# Minibinder variants against a Paenibacillus 4'-phosphopantetheinyl transferase

The target was a 4'-phosphopantetheinyl transferase family protein from Paenibacillus.

Target sequence: MTKLYLMQIPNNLVLDDKFMEIIPKFKRSKIKQMRKEIDKQRSLLSNALSCWILSLKLQKSINELEFYCNDYGKLFLKNEEYHFNISHSGSWICVVIDNQPLGVDIEKITNIDLTIAKRFFTYEENTYIDNSLDKFKAFFEIWTLKESYIKTIGTGFFLNLNSFSIIKNDEDFICKHQGQIDDYYFYQYAIEGYVIAVCSRKRNVDDIIVVDYESWYDEFKKK

Starting minibinder sequence: MKKMNKLLKKLMKKFIKEYGGDSDFVDDFLGDNDSGDFDFSFEELEKLLKYFETYFDYDSNDFWVRLLLRLLKELIEEFKKEQ

A model of the two together, with the target as the first chain:
């Protein structure tokens, strides 16, 4: 079952140092070096939430979870058939989990220079944006769809954005790569002011779970 | 292209503000090239890419960092095509 977890970071949050203890050790120093509190909150909580969910899903203690990165930096569970991916933007955190590779991207809709799309996106994708009533939302729809695909296949920056096209087909999006339609599917979800895209081999997200921070933190503290 | 160099400089300034205000390496590049009419050399672009890759986190969701890195890679590729 493909599950999408969403959590909003509370305003004026004071981070508990214990969150640093449950995330992978190799991520701790980079998070500690972040200068802005909101960046630290997003990175720490997204990693902590994913570890918590995986611990419950696998019926293992957090200390039993082992992680590795591929050559492109994508994070995986070692010796497990479960896959996950995280993303964060603004005040929101996303975690996706399934037994197949998947990727998620969330972005706050902001005003940007739309000539960026002319540089990085394909003709079909620019046509989609140009024909949309809300061009900024359309830009971030295409961006999150493309990033979710890249995160699913795990290649990071080595796959050029203009080497594949996200194309709207009726109510769905498809990916066309090297002249062929890829066997990947997209799910979109919206939160006011944000766009979210999930990419996987499955046609849908089976469950969307909104995590309340205070309720989760109460359970976290008891451990 | 001059438009891409201006975007690159804007993104670099945004990055320093968000991630580190005391980076002498990036400040030296911006100080020398703050006119807005100066193009970066191939060697400068490669040094910048290597520097900013140290801040890349695959799970990072900062749109501006991802855009900065992609712009640097594209500009470097453009220099290679001209050889």
């Amino acid at each position: 079952m493909t599950k999408l977890y969403l959590m909003q970071i509370p305003n004026n949050l004071v981070l508990d140092d214990k969150f640093m203890e449950i995330i992978p050790k190799f991520k701790r120093s980079k998070i500690k070096q972040m200068r802005k509190e909101i960046d630290k909150q997003r990175s720490l909580l997204s990693n902590a939430l994913s570890c918590w969910i995986l611990s419950l899903k696998l019926q293992k203690s957090i200390n039993e979870l082992e992680f590795y990165c591929n050559d492109y930096g994508k994070l995986f569970l070692k010796n497990e058939e479960y896959h996950f991916n995280i993303s964060h933007s603004g005040s929101w955190i996303c975690v996706v989990i399934d037994n197949q590779p998947l990727g998620v991207d969330i972005e706050k809709i902001t005003n940007i220079d739309l000539t960026i799309a002319k540089r990085f996106f394909t003709y079909e994708e620019n046509t989609y944006i140009d024909n949309s009533l809300d061009k900024f939302k359309a830009f971030f729809e295409i961006w999150t769809l493309k990033e979710s695909y890249i995160k699913t296949i795990g290649t990071g920056f080595f796959l050029n954005l203009n080497s594949f096209s996200i194309i709207k087909n009726d109510e769905d999006f498809i990916c066309k790569h090297q002249g062929q339609i890829d066997d990947y599917y997209f799910y979109q979800y919206a939160i006011e002011g944000y766009v979210i895209a999930v990419c996987s081999r499955k046609r849908n997200v089976d469950d969307i779970i909104v995590v309340d921070y205070e309720s989760w933190y109460d359970e976290f503290k008891k451990k | 292209m001059k438009k891409m160099n201006k975007l690159l400089k804007k993104l670099m300034k945004k990055f320093i503000k968000e991630y580190g205000g005391d980076s002498d390496f990036v400040d030296d590049f911006l100080g020398d090239n703050d006119s807005g009419d100066f193009d970066f050399s191939f060697e400068e672009l490669e040094k910048l890419l290597k520097y900013f890759e140290t801040y890349f986190d695959y799970d990072s969701n900062d749109f501006w960092v991802r855009l900065l890195l992609r712009l640097l890679k594209e500009l470097i590729e453009e220099f290679k095509k001209e050889q």

All structures and binding changes here were computed by a model judging predicted interfaces, not measured.

## Helix 4 and the target's E147

The first variant, M4Q/R66H, was predicted to be harmless. Q4 stayed against the target's R119 and added a hydrogen bond. On binder helix 4, H66 kept touching the target's W143 but gave up F157 and a salt bridge to E147. It also removed a positive charge near the target's K151, which may have offset the loss. The starting design remained the current lead.

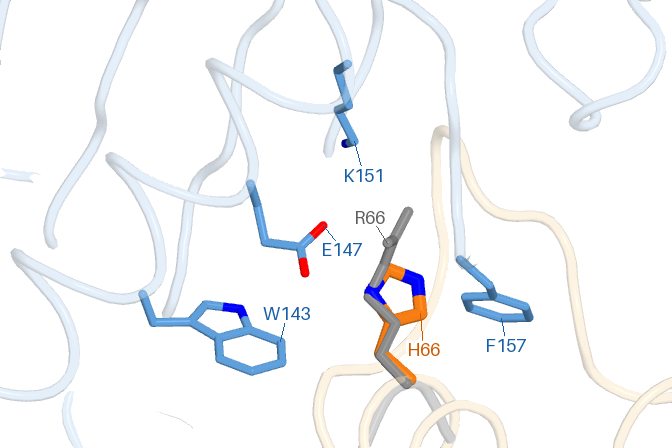
R66H beside the target's W143, E147, K151 and F157, with the old side chain gray, the new one orange and target residues blue. Here and below, any dashes link polar atoms that lie close in one sampled model; the text counts only contacts that most of the models share.

L67R/R70V underperformed badly in silico, and the model could not place the binder reliably. L67 had rested on the target's I116 and F120, a greasy surface ill suited to a charge. R70 had bonded to the target's E147 and the backbone of L159, which valine's side chain cannot do. Either edit could have been responsible.

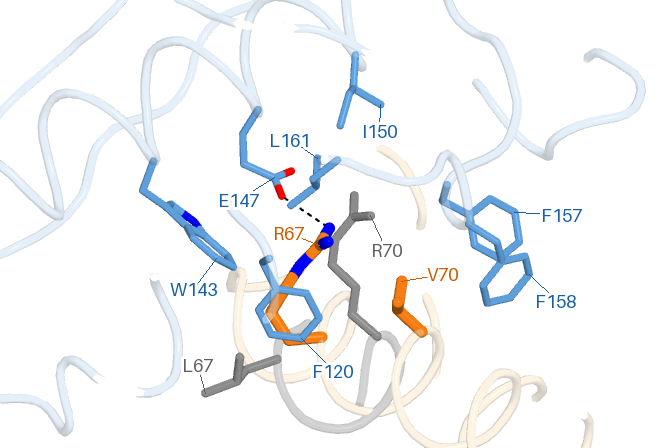
R70V and L67R near the target's F120, W143, E147 and F157.

F56L/D57E/R66H came out level in the prediction. L56 preserved contacts with the target's K30 and F157, while E57 traded a salt bridge to K27 for hydrogen bonds to S43 and H88. This time H66 hydrogen-bonded to the target's E147. Position 66 apparently did not require arginine.

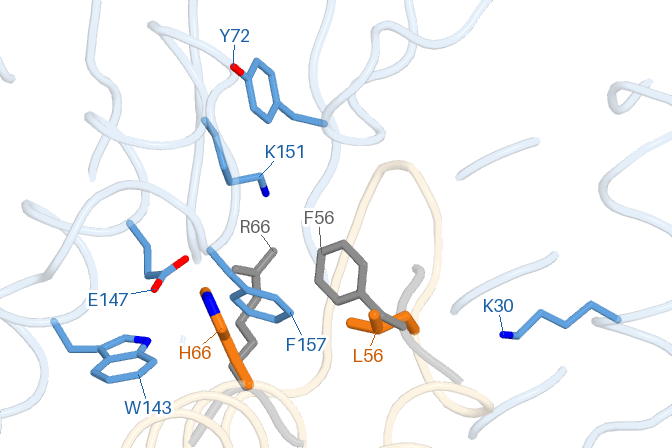
R66H and F56L with the target's K30, W143, E147 and F157.

L49Y/R70H came out ahead in the prediction and became the current lead. Y49, on helix 3, just reached the target's F157, where leucine had made no lasting contact. H70 stayed against the target's F157 and L161 and replaced the salt bridge to E147 with a hydrogen bond. A compact polar ring may suit this partly hydrophobic site, though neither edit was tested alone.

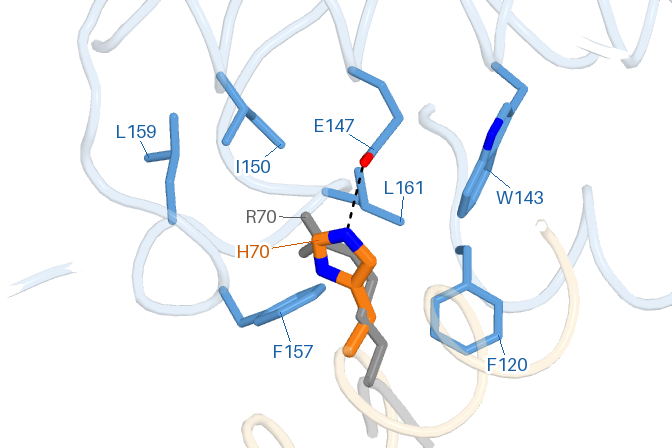
R70H among the target's W143, E147, F157 and L161.

## The rim and the patch around the target's F120

With E18Y/E77D, predicted binding hardly moved. Y18 made a backbone hydrogen bond with the target's K36, which glutamate had only grazed, and D77 brushed the target's N160. These small additions were not kept.

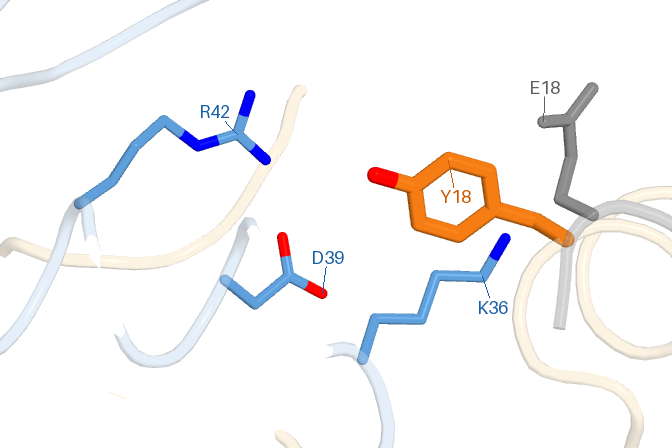
E18Y next to the target's K36, D39 and R42.

E53Y/L67N was expected to be a weaker binder. Position 53 skimmed the target's K30 before and after. N67, however, lost the target's I116 and F120, keeping only W143, and binder K10 lost its salt bridge to D113. A short polar side chain probably covered this hydrophobic patch poorly.

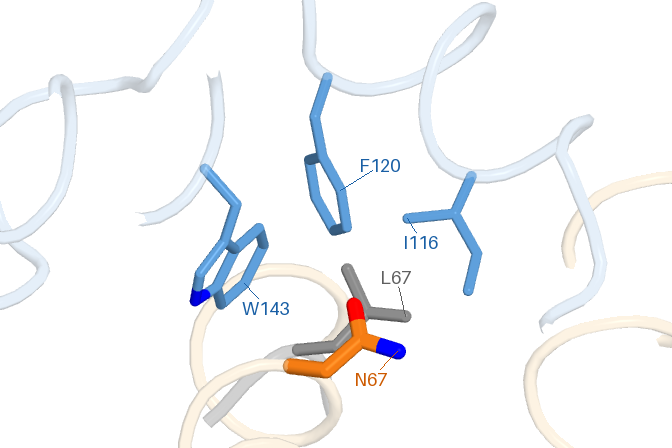
L67N facing the target's I116, F120 and W143.

F63I/W64Y/L67F performed on a par with the current lead in silico. I63 and Y64 kept their predecessors' hydrophobic partners, and the larger F67 extended to the target's F139 and L161. Meanwhile, binder H70 lost its hold on E147 and F157, so gains and losses may have cancelled.

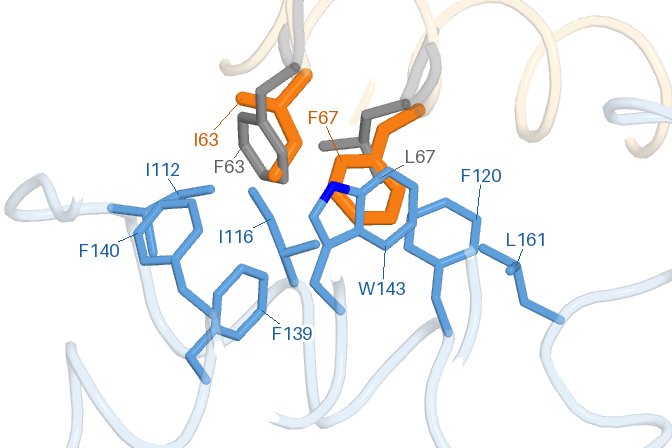
L67F and F63I against the target's I116, F120, F139, F140 and W143.

## Around the target's F157 and F158

The model rated D22S/Y49F about as likely to bind as the current lead. S22, like the aspartate, only grazed the target's R35, while F49 settled more fully against F157. The tyrosine hydroxyl seemed dispensable here.

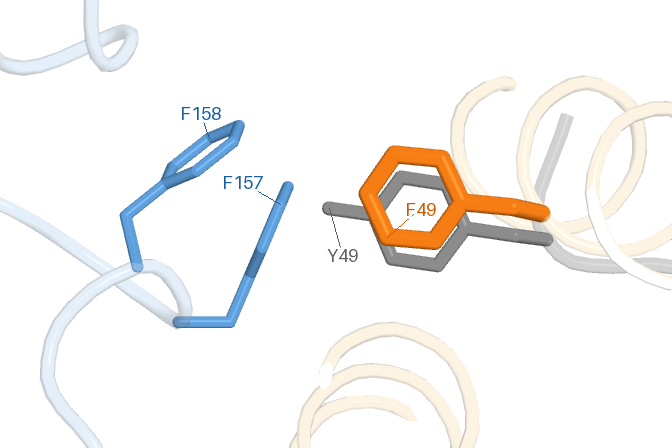
Y49F beside the target's F157 and F158.

Y19D/Y58R/F63I also made little predicted difference. D19 drew back from the target's K36, and I63 from I112. In the loop before helix 4, R58 left the target's G73, K74 and K151 for G156, F157 and a salt bridge with E147. The new charge pairing may have made up for the lost packing.

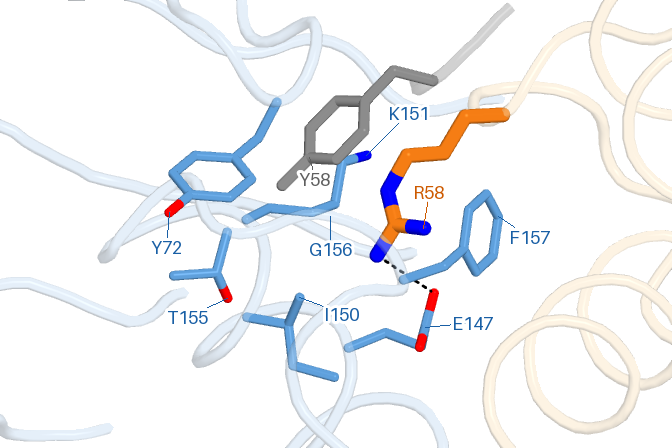
Y58R near the target's E147, K151, G156 and F157.

K13N/K73G/E77L outperformed the current lead in silico and replaced it. Position 13 had no steady contact either way. Binder G73 largely gave up lysine's contacts with the target's F157 and F158, but L77 now lay against F158, and Y49 closed in on F157. Farther off, binder Y19 and D22 gained bonds to the target's R35. Replacing charges with a hydrophobic contact beside these rings plausibly helped, although no edit could be credited alone.

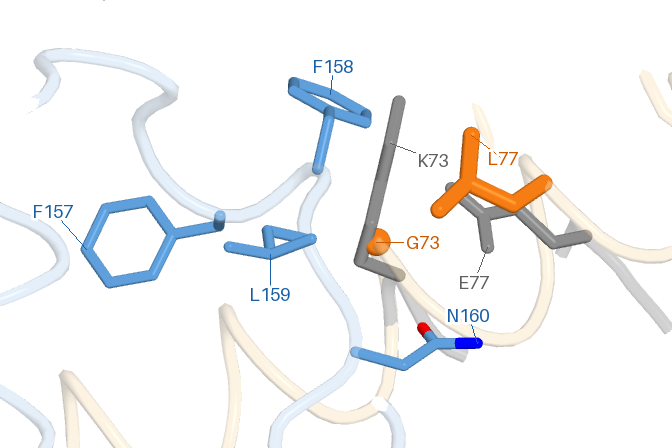
K73G and E77L alongside the target's F157, F158 and N160.

## The target's F120 patch and the binder's loop

K2R/N61D/L67F was predicted to be harmful. R2 stayed clear of the target. D61 exchanged hydrogen bonds with the target's S87 and D105 for a salt bridge to R42 and a bond to the G90 backbone. F67 left the target's I116 but reached A117 and F139. Binder residues 18 to 20 also lost bonds to R35 and K36, so the cost may have been spread widely.

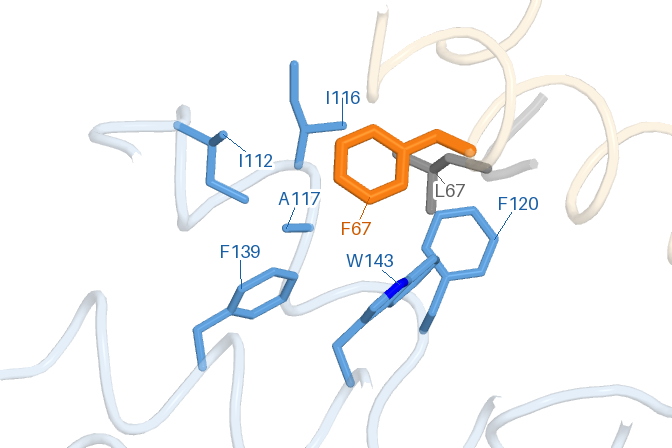
L67F among the target's I116, A117, F120, F139 and W143.

L67F/E74H fell behind in the prediction. F67 touched the same target residues as leucine had. H74 hydrogen-bonded to the target's N160 but lost the salt bridge to R119, and binder L7 slipped off R119 too. Losing that charge pair was a plausible cause, though the bulkier F67 may have contributed.

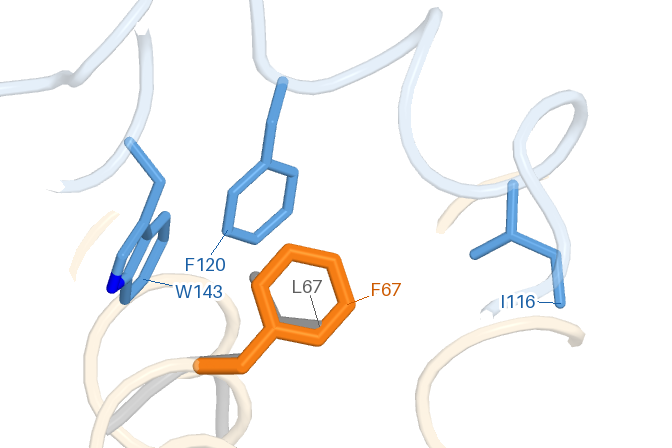
L67F over the target's I116, F120 and W143.

By the model, Y19G/D57P/D59N was less likely to bind. G19 shed tyrosine's hydrogen bonds to the target's R35 and D39. P57 touched the target's M34 but could not pair with K27, and N59 lost the hydrogen bond to N85. Several polar links vanished together, and glycine and proline may also have disturbed the backbone.

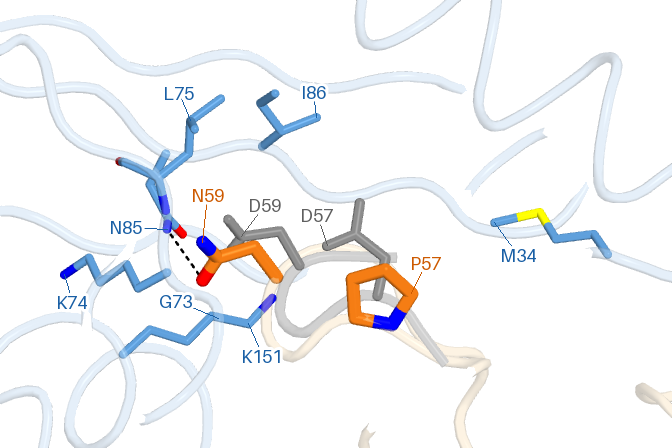
D59N and D57P near the target's M34, N85, I86 and K151.

## Helix 4 between the target's W143 and F157

F63I/H70I/G73V came out far behind in the prediction. I63 lost the target's F140, while V73 leaned on F157. I70 gained the target's F120 but lost W143 and the hydrogen bond to E147, and bonds to R35 and K36 disappeared as well. Since F63I had been tolerated in other combinations, suspicion fell on the other edits. Like the earlier valine, I70 offered E147 no polar partner.

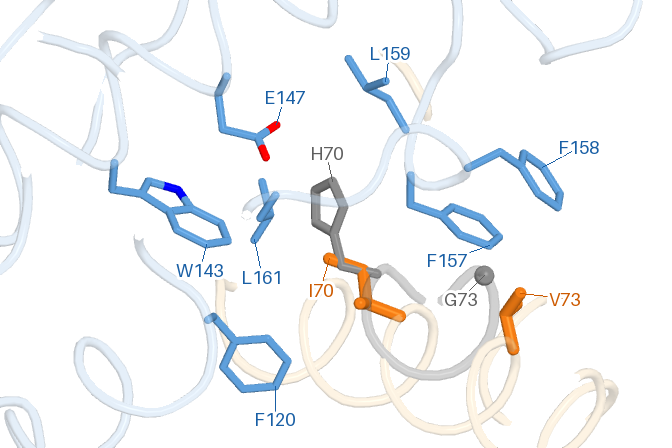
H70I and G73V with the target's F120, W143, E147 and F157.

F63I/L69I/H70Y underperformed in silico. I63 again lost the target's F140, and I69 stayed on F157. Y70 retained the hydrogen bond to E147 and added I150, so that bond alone did not secure a good result. The larger ring or the branched I69 may have shifted the fit, as binder Y49 came away from F157.

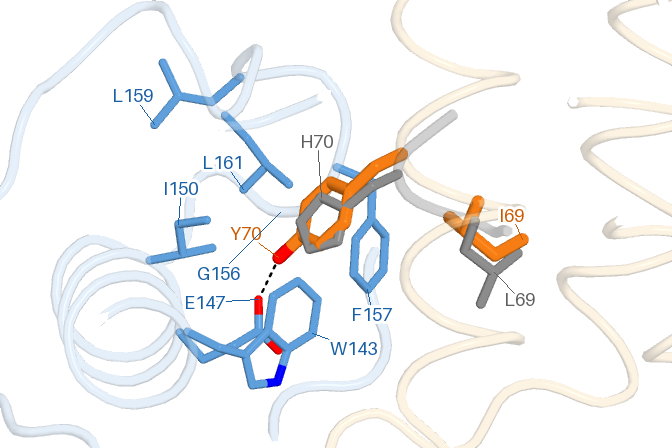
H70Y and L69I near the target's W143, E147, I150 and F157.

V26A/Y51F/L69M was expected to bind more weakly. Positions 26 and 51 had no steady target contact, and M69 touched the target's F157 as leucine had. Binder F56 lost F157 and G20 lost R35, but the edited residues' own contacts did not explain the drop.

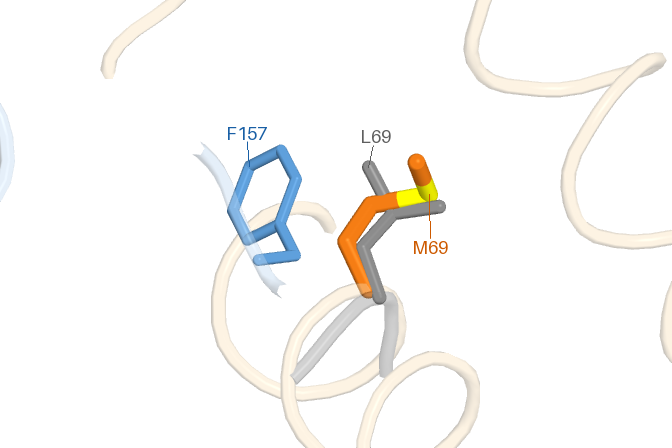
L69M against the target's F157.

## Helix 3 and the edge by the target's R119

The model judged Y49F/E53K/E74W harmful. F49 kept the target's F157 and F158, and K53 kept a backbone hydrogen bond with K30, though it placed lysine near lysine. W74 touched the target's N160 but forfeited the salt bridge to R119. Together with E74H, this suggested that an acid suited position 74.

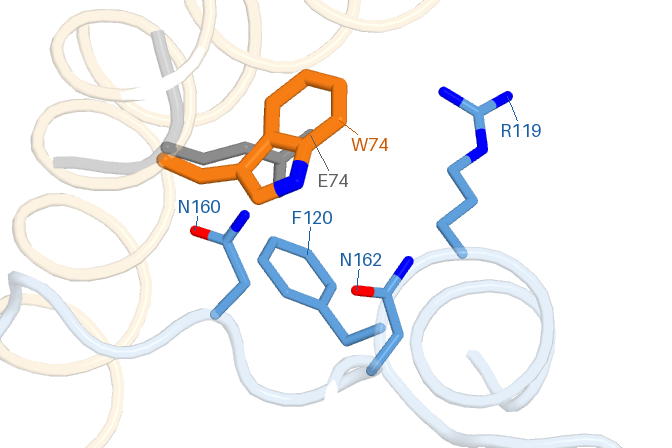
E74W near the target's R119, F120 and N160.

T54E/L67F was a weaker binder in the prediction. E54 merely brushed the target's K30 and Q33, and F67 gained no new partners. Binder L7 lost the target's R119, and D22 lost R35. L67F was never isolated, but no variant containing it came out ahead, perhaps because its bulk displaced neighboring contacts.

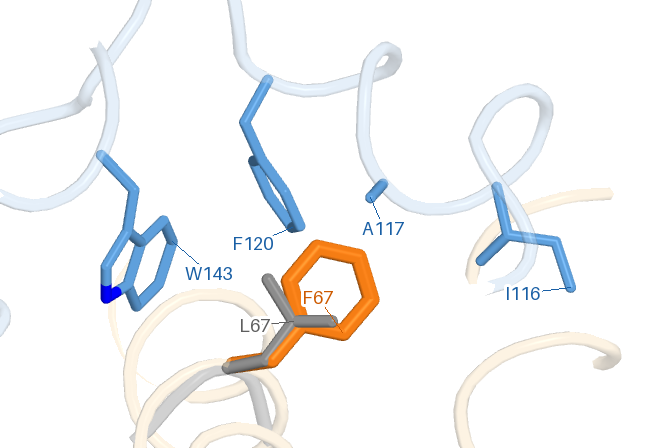
L67F beside the target's I116, A117, F120 and W143.

## The complete interface

The best design overall carried L49Y/R70H and K13N/K73G/E77L. It was predicted to bind far better than the start, with a confidently modelled interface.

Final sequence: MKKMNKLLKKLMNKFIKEYGGDSDFVDDFLGDNDSGDFDFSFEELEKLYKYFETYFDYDSNDFWVRLLLHLLGELILEFKKEQ

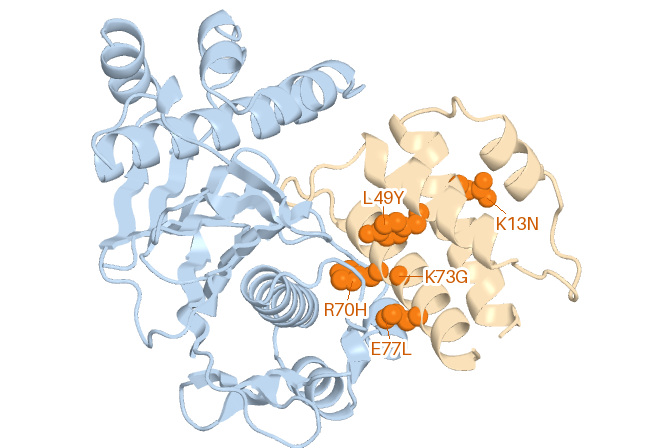
The whole final complex, with the target pale blue, the binder pale orange and side chains that differ from the start as orange spheres.

The predictions favored hydrophobic side chains along binder helix 4. F63, W64, L67 and L71 covered the target's I112, I116, F120, F139, F140 and W143, with leucine the safest choice at 67. The target's F157 and F158 suited a nonpolar surround, built from an aromatic ring at binder 49, F56, L69, I76 and L77, with glycine at 73.

Within that surface, the model preferred a polar partner for the target's E147, with histidine at binder 70 in the best designs. Position 66 accepted arginine or histidine in the starting background. At the edges, the favored design paired binder E74 with the target's R119, D57 with K27, D22 with R35 and E18 with K36, supported by hydrogen bonds from Y19, D59 and N61.

Because edits always came in groups, the warnings are inferences. The predictions argued against polar or charged residues at 67, extra bulk there, aliphatic residues or tyrosine at 70, replacing L69, removing the acid at 74, and stripping several polar contacts from the rim and loop at once.